The binder covered a surface made largely of loops on a bacterial HIT family protein. The site ran from a short helix near the target's N terminus, across a mixture of nonpolar and charged side chains, to a histidine-bearing strand and the start of a helix near the C terminus.

Target sequence: MSSIFTKIINGEIPAYKITEDNHFIAFLDNNPNAKGHTLCVPKQEINKLFDMEEGHYLELMKFSRKVAKALEKTVACKRVGVAVVGLEVPHVHVHLIPLNEMDEMRFQHKVSMAKEEFEALALAIKANL

Starting design, a minibinder of 63 residues: QKYTLAELIMLLQILLDFYDEDPKYRELVEEAAAEYRERTGNYGPKTPAQVRAAVDADGKGVQ

The two are predicted to dock like this:
Amino acid sequence: MSSIFTKIINGEIPAYKITEDNHFIAFLDNNPNAKGHTLCVPKQEINKLFDMEEGHYLELMKFSRKVAKALEKTVACKRVGVAVVGLEVPHVHVHLIPLNEMDEMRFQHKVSMAKEEFEALALAIKANL
Amino acid sequence: QKYTLAELIMLLQILLDFYDEDPKYRELVEEAAAEYRERTGNYGPKTPAQVRAAVDADGKGVQ
């Protein structure tokens, strides 16, 4: 069976989607470190970031940068933090986290958002792409 | 096992936000919650709200 992100990509489970193209998807992390915490995910199910073919890797970074700039326009933050980890979810995902303090890069630090707030924020970020 | 425990937590967190919109999400929540209880050994959470509280607590540190 495929990863949770592949199921989101295939429409099997829902997500707070921001944008999507033929190769990548961006959606809000529903367990966010900060409001606006976003995941950029290749549709190809690849475990490790640096196992990606070079051209595909570069296109993921280009896609992620576009989303990060929209995020900066939408969410009040000092900057957007970037991380790729994947020890617990073995499908490459680029974390884009609006930062005002260092604890927001710690995955133990979580914030709550209502469904309506998630929905409104996803639309607002999309509007700034 | 199809999912890591982290994936199962994420699945429940998102499905519980949408579970009233479509009977298919309710069915998926019931199936995922049963697996979560078995994987964790925690059979205490019975209602969607109780499941949500449990997975939110376990979800700290995920990713």

All structures and outcomes described here were computed, and none was measured by experiment. Each variant was made from the best design so far, called the working design, and compared with it.

## Variant 1

F18I/Q63A changed binder F18, which lay against target P14, Y16 and K115, and binder Q63, which hydrogen-bonded to target E88, H93 and H95. The complex was predicted to form far less readily. A63 bonded to both histidines through its backbone, but I18 reached only P14. Loss of the broad aromatic face probably contributed.

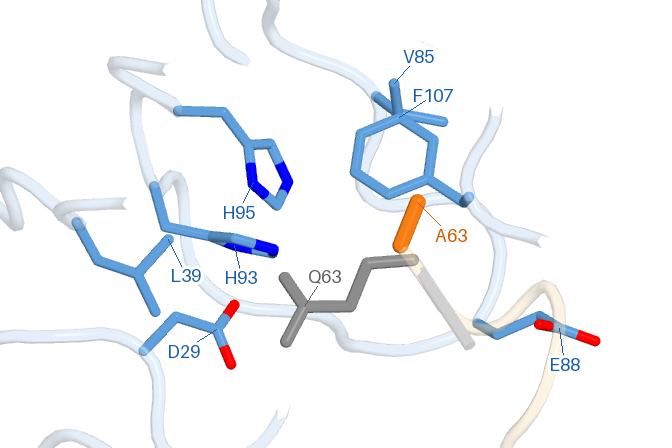
Q63A near target E88, H93, H95 and F107, with the old side chain gray, the new one orange and the target's residues blue. Only one of the repeated predictions is pictured each time, with dashes for its possible hydrogen bonds; the text counts only contacts that most of the models share.

## Variant 2

Q1D/G59A/G61N replaced a terminal residue with no steady contact and two glycines whose backbones bonded to target N31 and F107, respectively. The binder was expected to bind about as tightly. A59 kept its bond and N61 did not, suggesting that the bond to F107 was dispensable here.

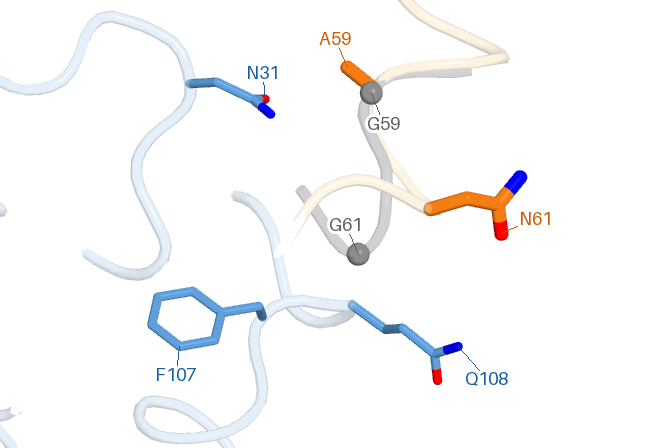
G59A/G61N near target N31, F107 and Q108.

## Variant 3

Of the residues changed in Q1S/D22S/V62I, only V62 had a steady contact, a backbone hydrogen bond to target K110. Modelled binding moved upward, and this became the working design. I62 merely grazed the target, but binder D17 gained a hydrogen bond to target N30, and the Q63 backbone exchanged target E88 for H95. The benefit may have been indirect, and no single mutation could be credited.

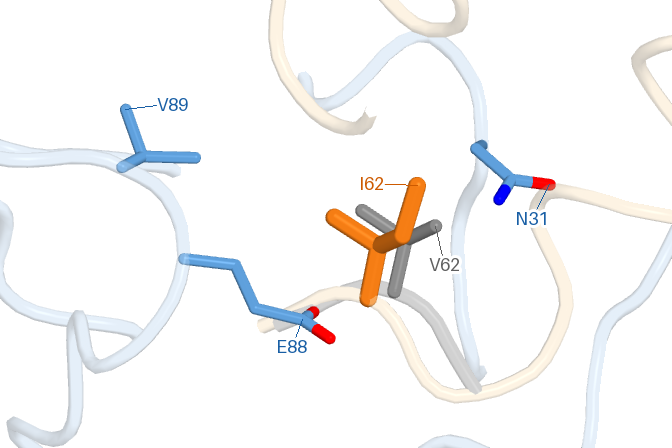
V62I beside target N31, E88 and V89.

## Variant 4

F18V/Y25K/G59S removed two rings that rested on target P14 and altered the glycine bonded to target N31. In the model, the binder fell far short of the working design. V18 retained only P14, and K25 made no steady contact. An extra hydrogen bond from S59 to N31 apparently could not repay the lost aromatic packing.

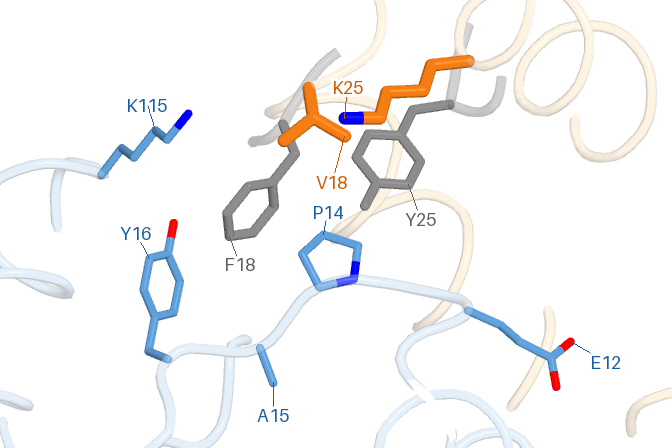
F18V/Y25K near target P14, Y16 and K115.

## Variant 5

A6L/K60Y/I62V changed an alanine against target E88, a lysine against target Q108 and the loosely held isoleucine. Carrying these mutations, the binder was predicted to bind far worse. L6 still met E88, but the Y60 backbone bonded to target N31, and binder T4, G61 and Q63 lost hydrogen bonds. Crowding at position 6 or a rearranged tail could have been responsible.

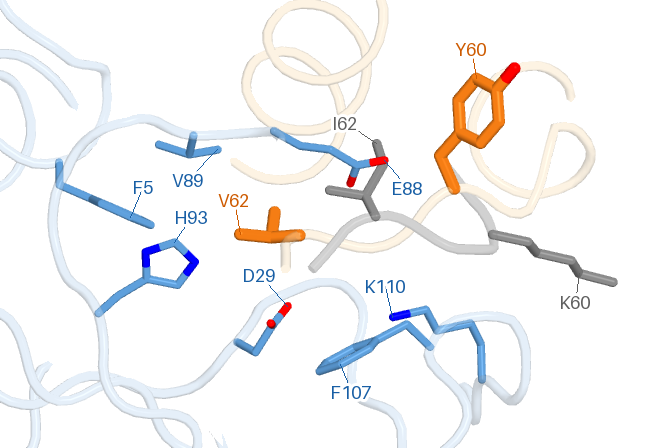
K60Y/I62V near target E88, H93, F107 and K110.

## Variant 6

K2G/Y3L shortened a lysine that touched target M1 and a tyrosine that touched target I4 and K7. The binder was expected to bind more tightly, and both mutations were carried forward. G2 scarcely reached M1, and L3 kept only K7, so the contacts did not explain the gain.

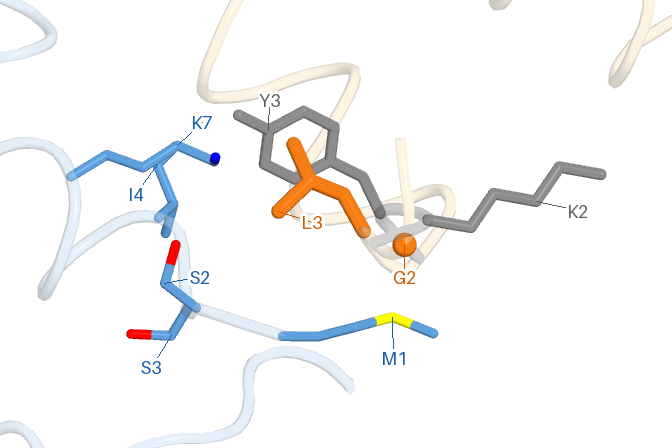
K2G/Y3L beside target M1, I4 and K7.

## Variant 7

Q13E/K24G/I62L altered a glutamine lying on target N31 and two residues with only glancing contacts. Computed binding moved sharply downward. E13 added a hydrogen bond to N31, but the binder's tail lost backbone bonds to target Q108 and H95. Leucine may have repositioned the tail, and glycine may have loosened the binder's second helix.

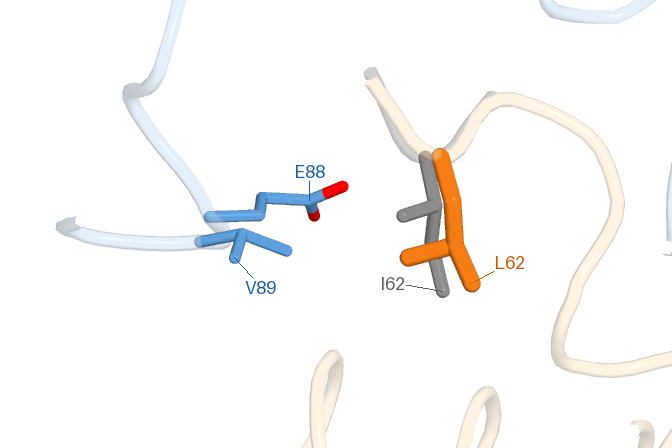
I62L beside target E88 and V89.

## Variant 8

E7R/F18Y/G61P changed the glutamate bonded to the backbone of target I4, the ring on target P14 and Y16, and the glycine bonded to target F107. The modelled binder appeared to underperform the working design by a wide margin. Its placement was too uncertain for contacts to be read. Charge reversal, an added hydroxyl and proline's rigid backbone were all possible causes.

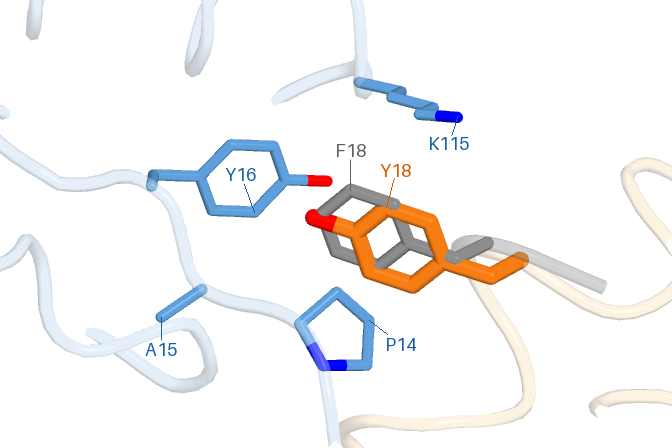
F18Y near target P14, A15, Y16 and K115.

## Variant 9

In E21D/V51I, the original glutamate formed a salt bridge with target K115 but also lay near target E119, while the valine had no steady contact. The binder was predicted to bind better and became the working design. D21 kept the bridge without approaching E119, and I51 stayed off the interface. The shorter acid plausibly eased repulsion, although I51 might have helped within the binder.

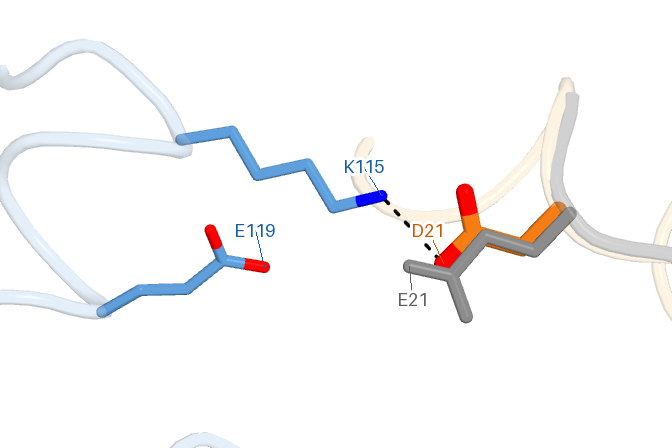
E21D near target K115 and E119.

## Variant 10

L15E/K60F replaced a leucine against target I13 and the lysine whose backbone bonded to target Q108. The complex was predicted to form much less readily. E15 hardly reached I13, and F60 touched Q108 without the bond. Putting a carboxylate beside a nonpolar side chain was probably costly, since it would shed water without gaining a partner.

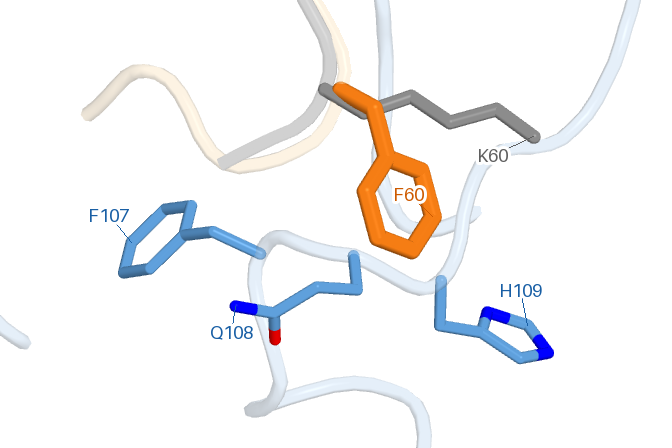
K60F beside target F107, Q108 and H109.

## Variant 11

L15V/D21E shortened the leucine on target I13 and lengthened the acid paired with target K115. The binder was expected to bind less tightly. Both contacts survived, but E21 again approached target E119. This fitted the proposed repulsion, though valine's weaker preference for helices offered another explanation.

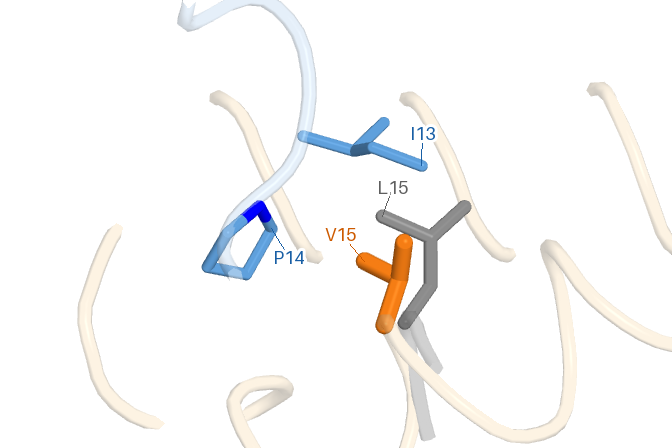
L15V beside target I13 and P14.

## Variant 12

D17T/Y25I changed an aspartate hydrogen-bonded to target Y16 and N30 and a tyrosine resting on target P14. Per the model, binding declined. T17 kept the N30 bond and touched target Y16 and F118, while I25 still met P14. The missing bond to Y16 may have mattered, as may the separation of binder I14 from target P14.

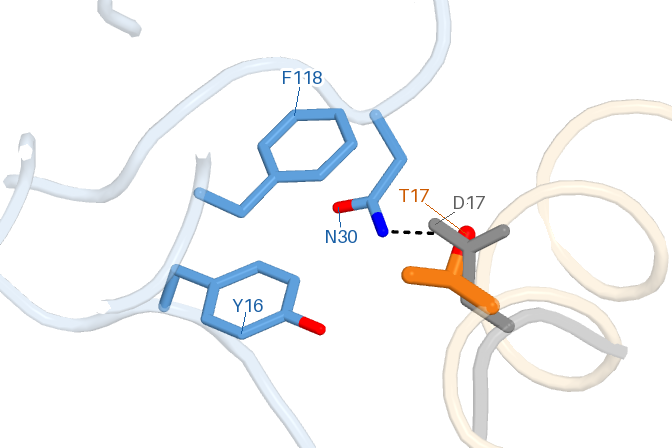
D17T near target Y16, N30 and F118.

## Variant 13

I14K/K60M replaced an isoleucine against target I4 and P14 and the lysine at target Q108. In the prediction, the binder trailed the working design badly. K14 reached target I8 and bonded to target N30 but left P14, and M60 lost the backbone bond to Q108. The price of a charge in nonpolar surroundings likely exceeded the value of the new contacts.

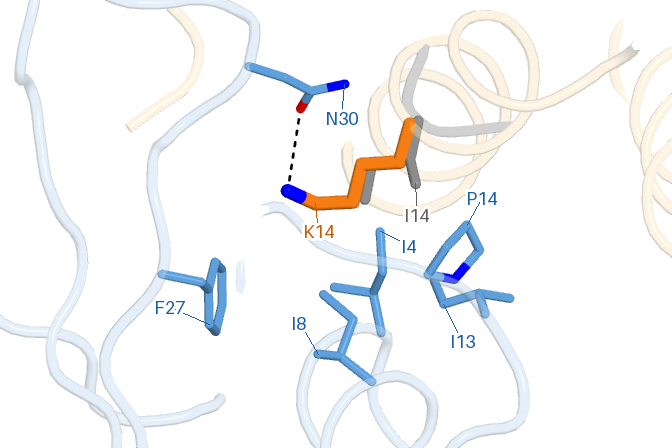
I14K among target I4, I8, P14 and N30.

## Variant 14

D21E/S22P altered the acid bridged to target K115 and the next loop residue, which had no steady contact. With these mutations, the binder was predicted to bind far worse. E21 kept the bridge, this time with no evident approach to target E119, and P22 stayed off the target. The contacts gave no clear cause, but proline may have strained the turn after the binder's first helix.

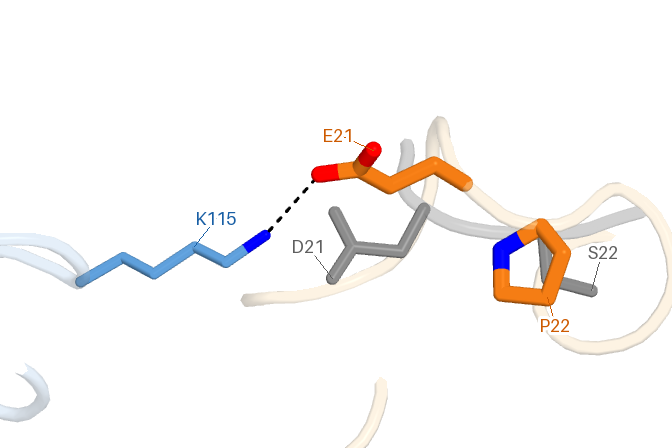
D21E/S22P near target K115.

## Variant 15

F18M/L28I changed the ring spanning target P14, A15, Y16 and K115 and a leucine that brushed target E12 and I13. The complex was predicted to form less readily. M18 kept all but A15, and I28 remained peripheral. Flexible methionine seemed only a partial substitute for a flat ring.

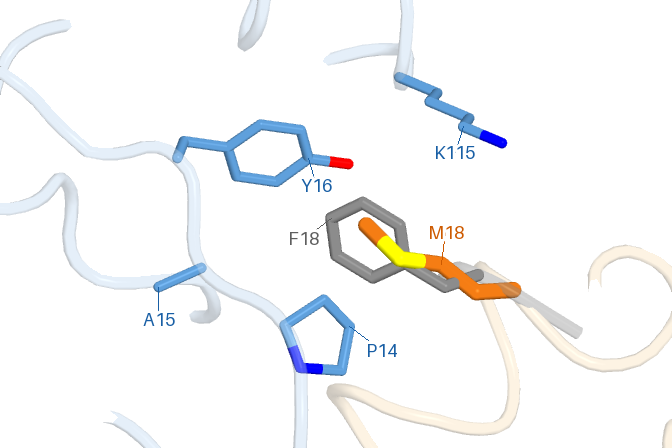
F18M against target P14, A15, Y16 and K115.

## Variant 16

A6H/L15Y/G61S enlarged residues that met target E88, I13 and F107, respectively. The binder was expected to bind much less tightly. H6 gained a hydrogen bond to E88, but Y15 only skimmed I13 and S61 had no steady contact. Bulk at positions 6 and 15 may have unseated the binder's first helix.

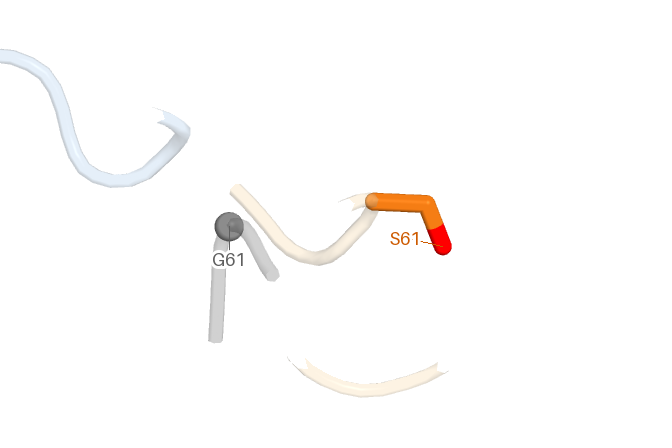
G61S, with the old binder laid onto the new pose and no target residue close enough to be drawn.

## Variant 17

A6Q/G59K replaced the alanine against target E88 and a glycine that by now only brushed target N31. Modelled binding fell steeply. Q6 and K59 lay against those same partners, while binder Q13 lost its contacts with target N30 and N31. The longer side chains may have displaced better interactions.

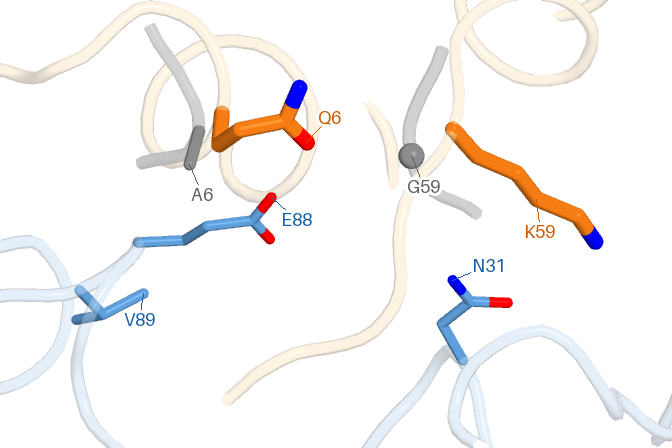
A6Q/G59K near target N31, E88 and V89.

## Variant 18

L3Q/F18W changed a leucine on target S3 and K7 and the ring on target P14, A15, Y16 and K115. In the model, the binder underperformed the working design. W18 retained all of the ring's partners, whereas Q3 made only faint contacts. Either looser N-terminal packing or an imperfect fit of the larger ring could account for the loss.

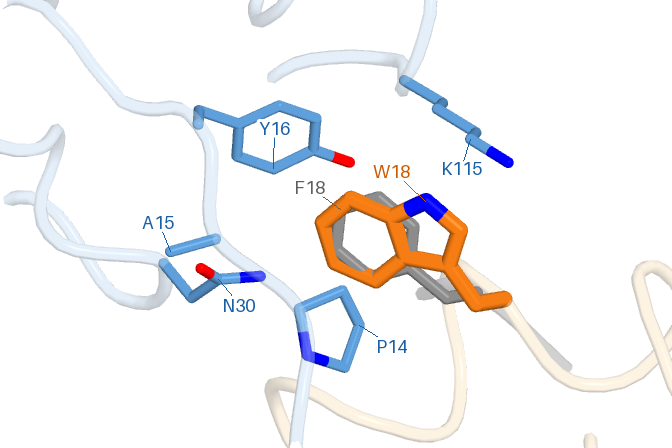
F18W against target P14, A15, Y16 and K115.

## Variant 19

F18L/G61A replaced that same broadly packed ring and the glycine bonded to target F107. Carrying both, the binder was predicted to bind far worse. L18 reached only target P14, and A61 lost the backbone bond. Because variant 2 had tolerated losing that bond, the missing ring was the likelier cause.

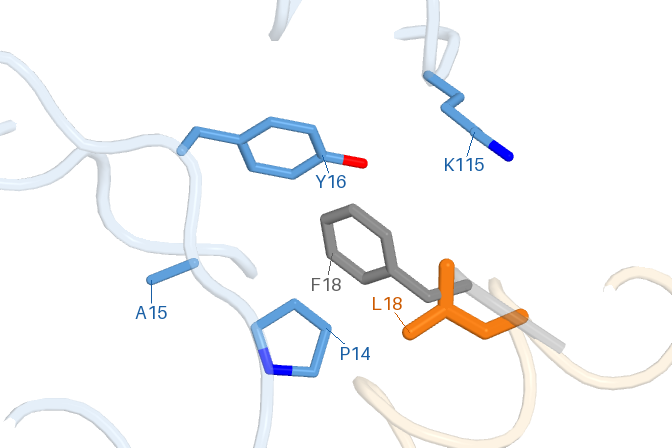
F18L near target P14, A15, Y16 and K115.

## The final design and its interface

The best design was variant 9, which carried Q1S/K2G/Y3L/E21D/D22S/V51I/V62I and was predicted to bind far better than the starting design, with a confidently modelled interface.

Final sequence: SGLTLAELIMLLQILLDFYDDSPKYRELVEEAAAEYRERTGNYGPKTPAQIRAAVDADGKGIQ

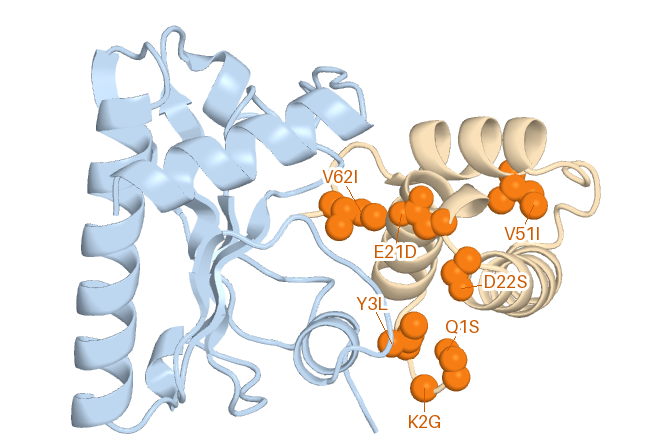
The whole final complex, with the target pale blue, the binder pale orange and side chains that differ from the start as orange spheres.

Since mutations always came in groups, the preferences of individual positions remained inferences. The predictions favored a binder helix with a nonpolar face, in which M10, L11, I14 and L15 covered target I4, F5, I13 and P14. Binder F18 extended this face over target P14 to Y16, supported by binder Y25. Every variant that replaced F18 fared worse, and branched aliphatic replacements reached only P14.

Around this core, the predictions favored acids at binder positions 7 and 17, bonded to the target's I4 backbone and to its Y16 and N30, and a short acid at 21 that reached target K115 while avoiding E119. In the binder's tail, they favored K60 at target Q108, isoleucine at 62, and Q63 with its backbone at target H93 and H95. The changes to avoid were those that accompanied large predicted losses: charge at binder positions 14 or 15, bulk at 6, nonpolar or aromatic replacements at 60, and proline at 22 or 61.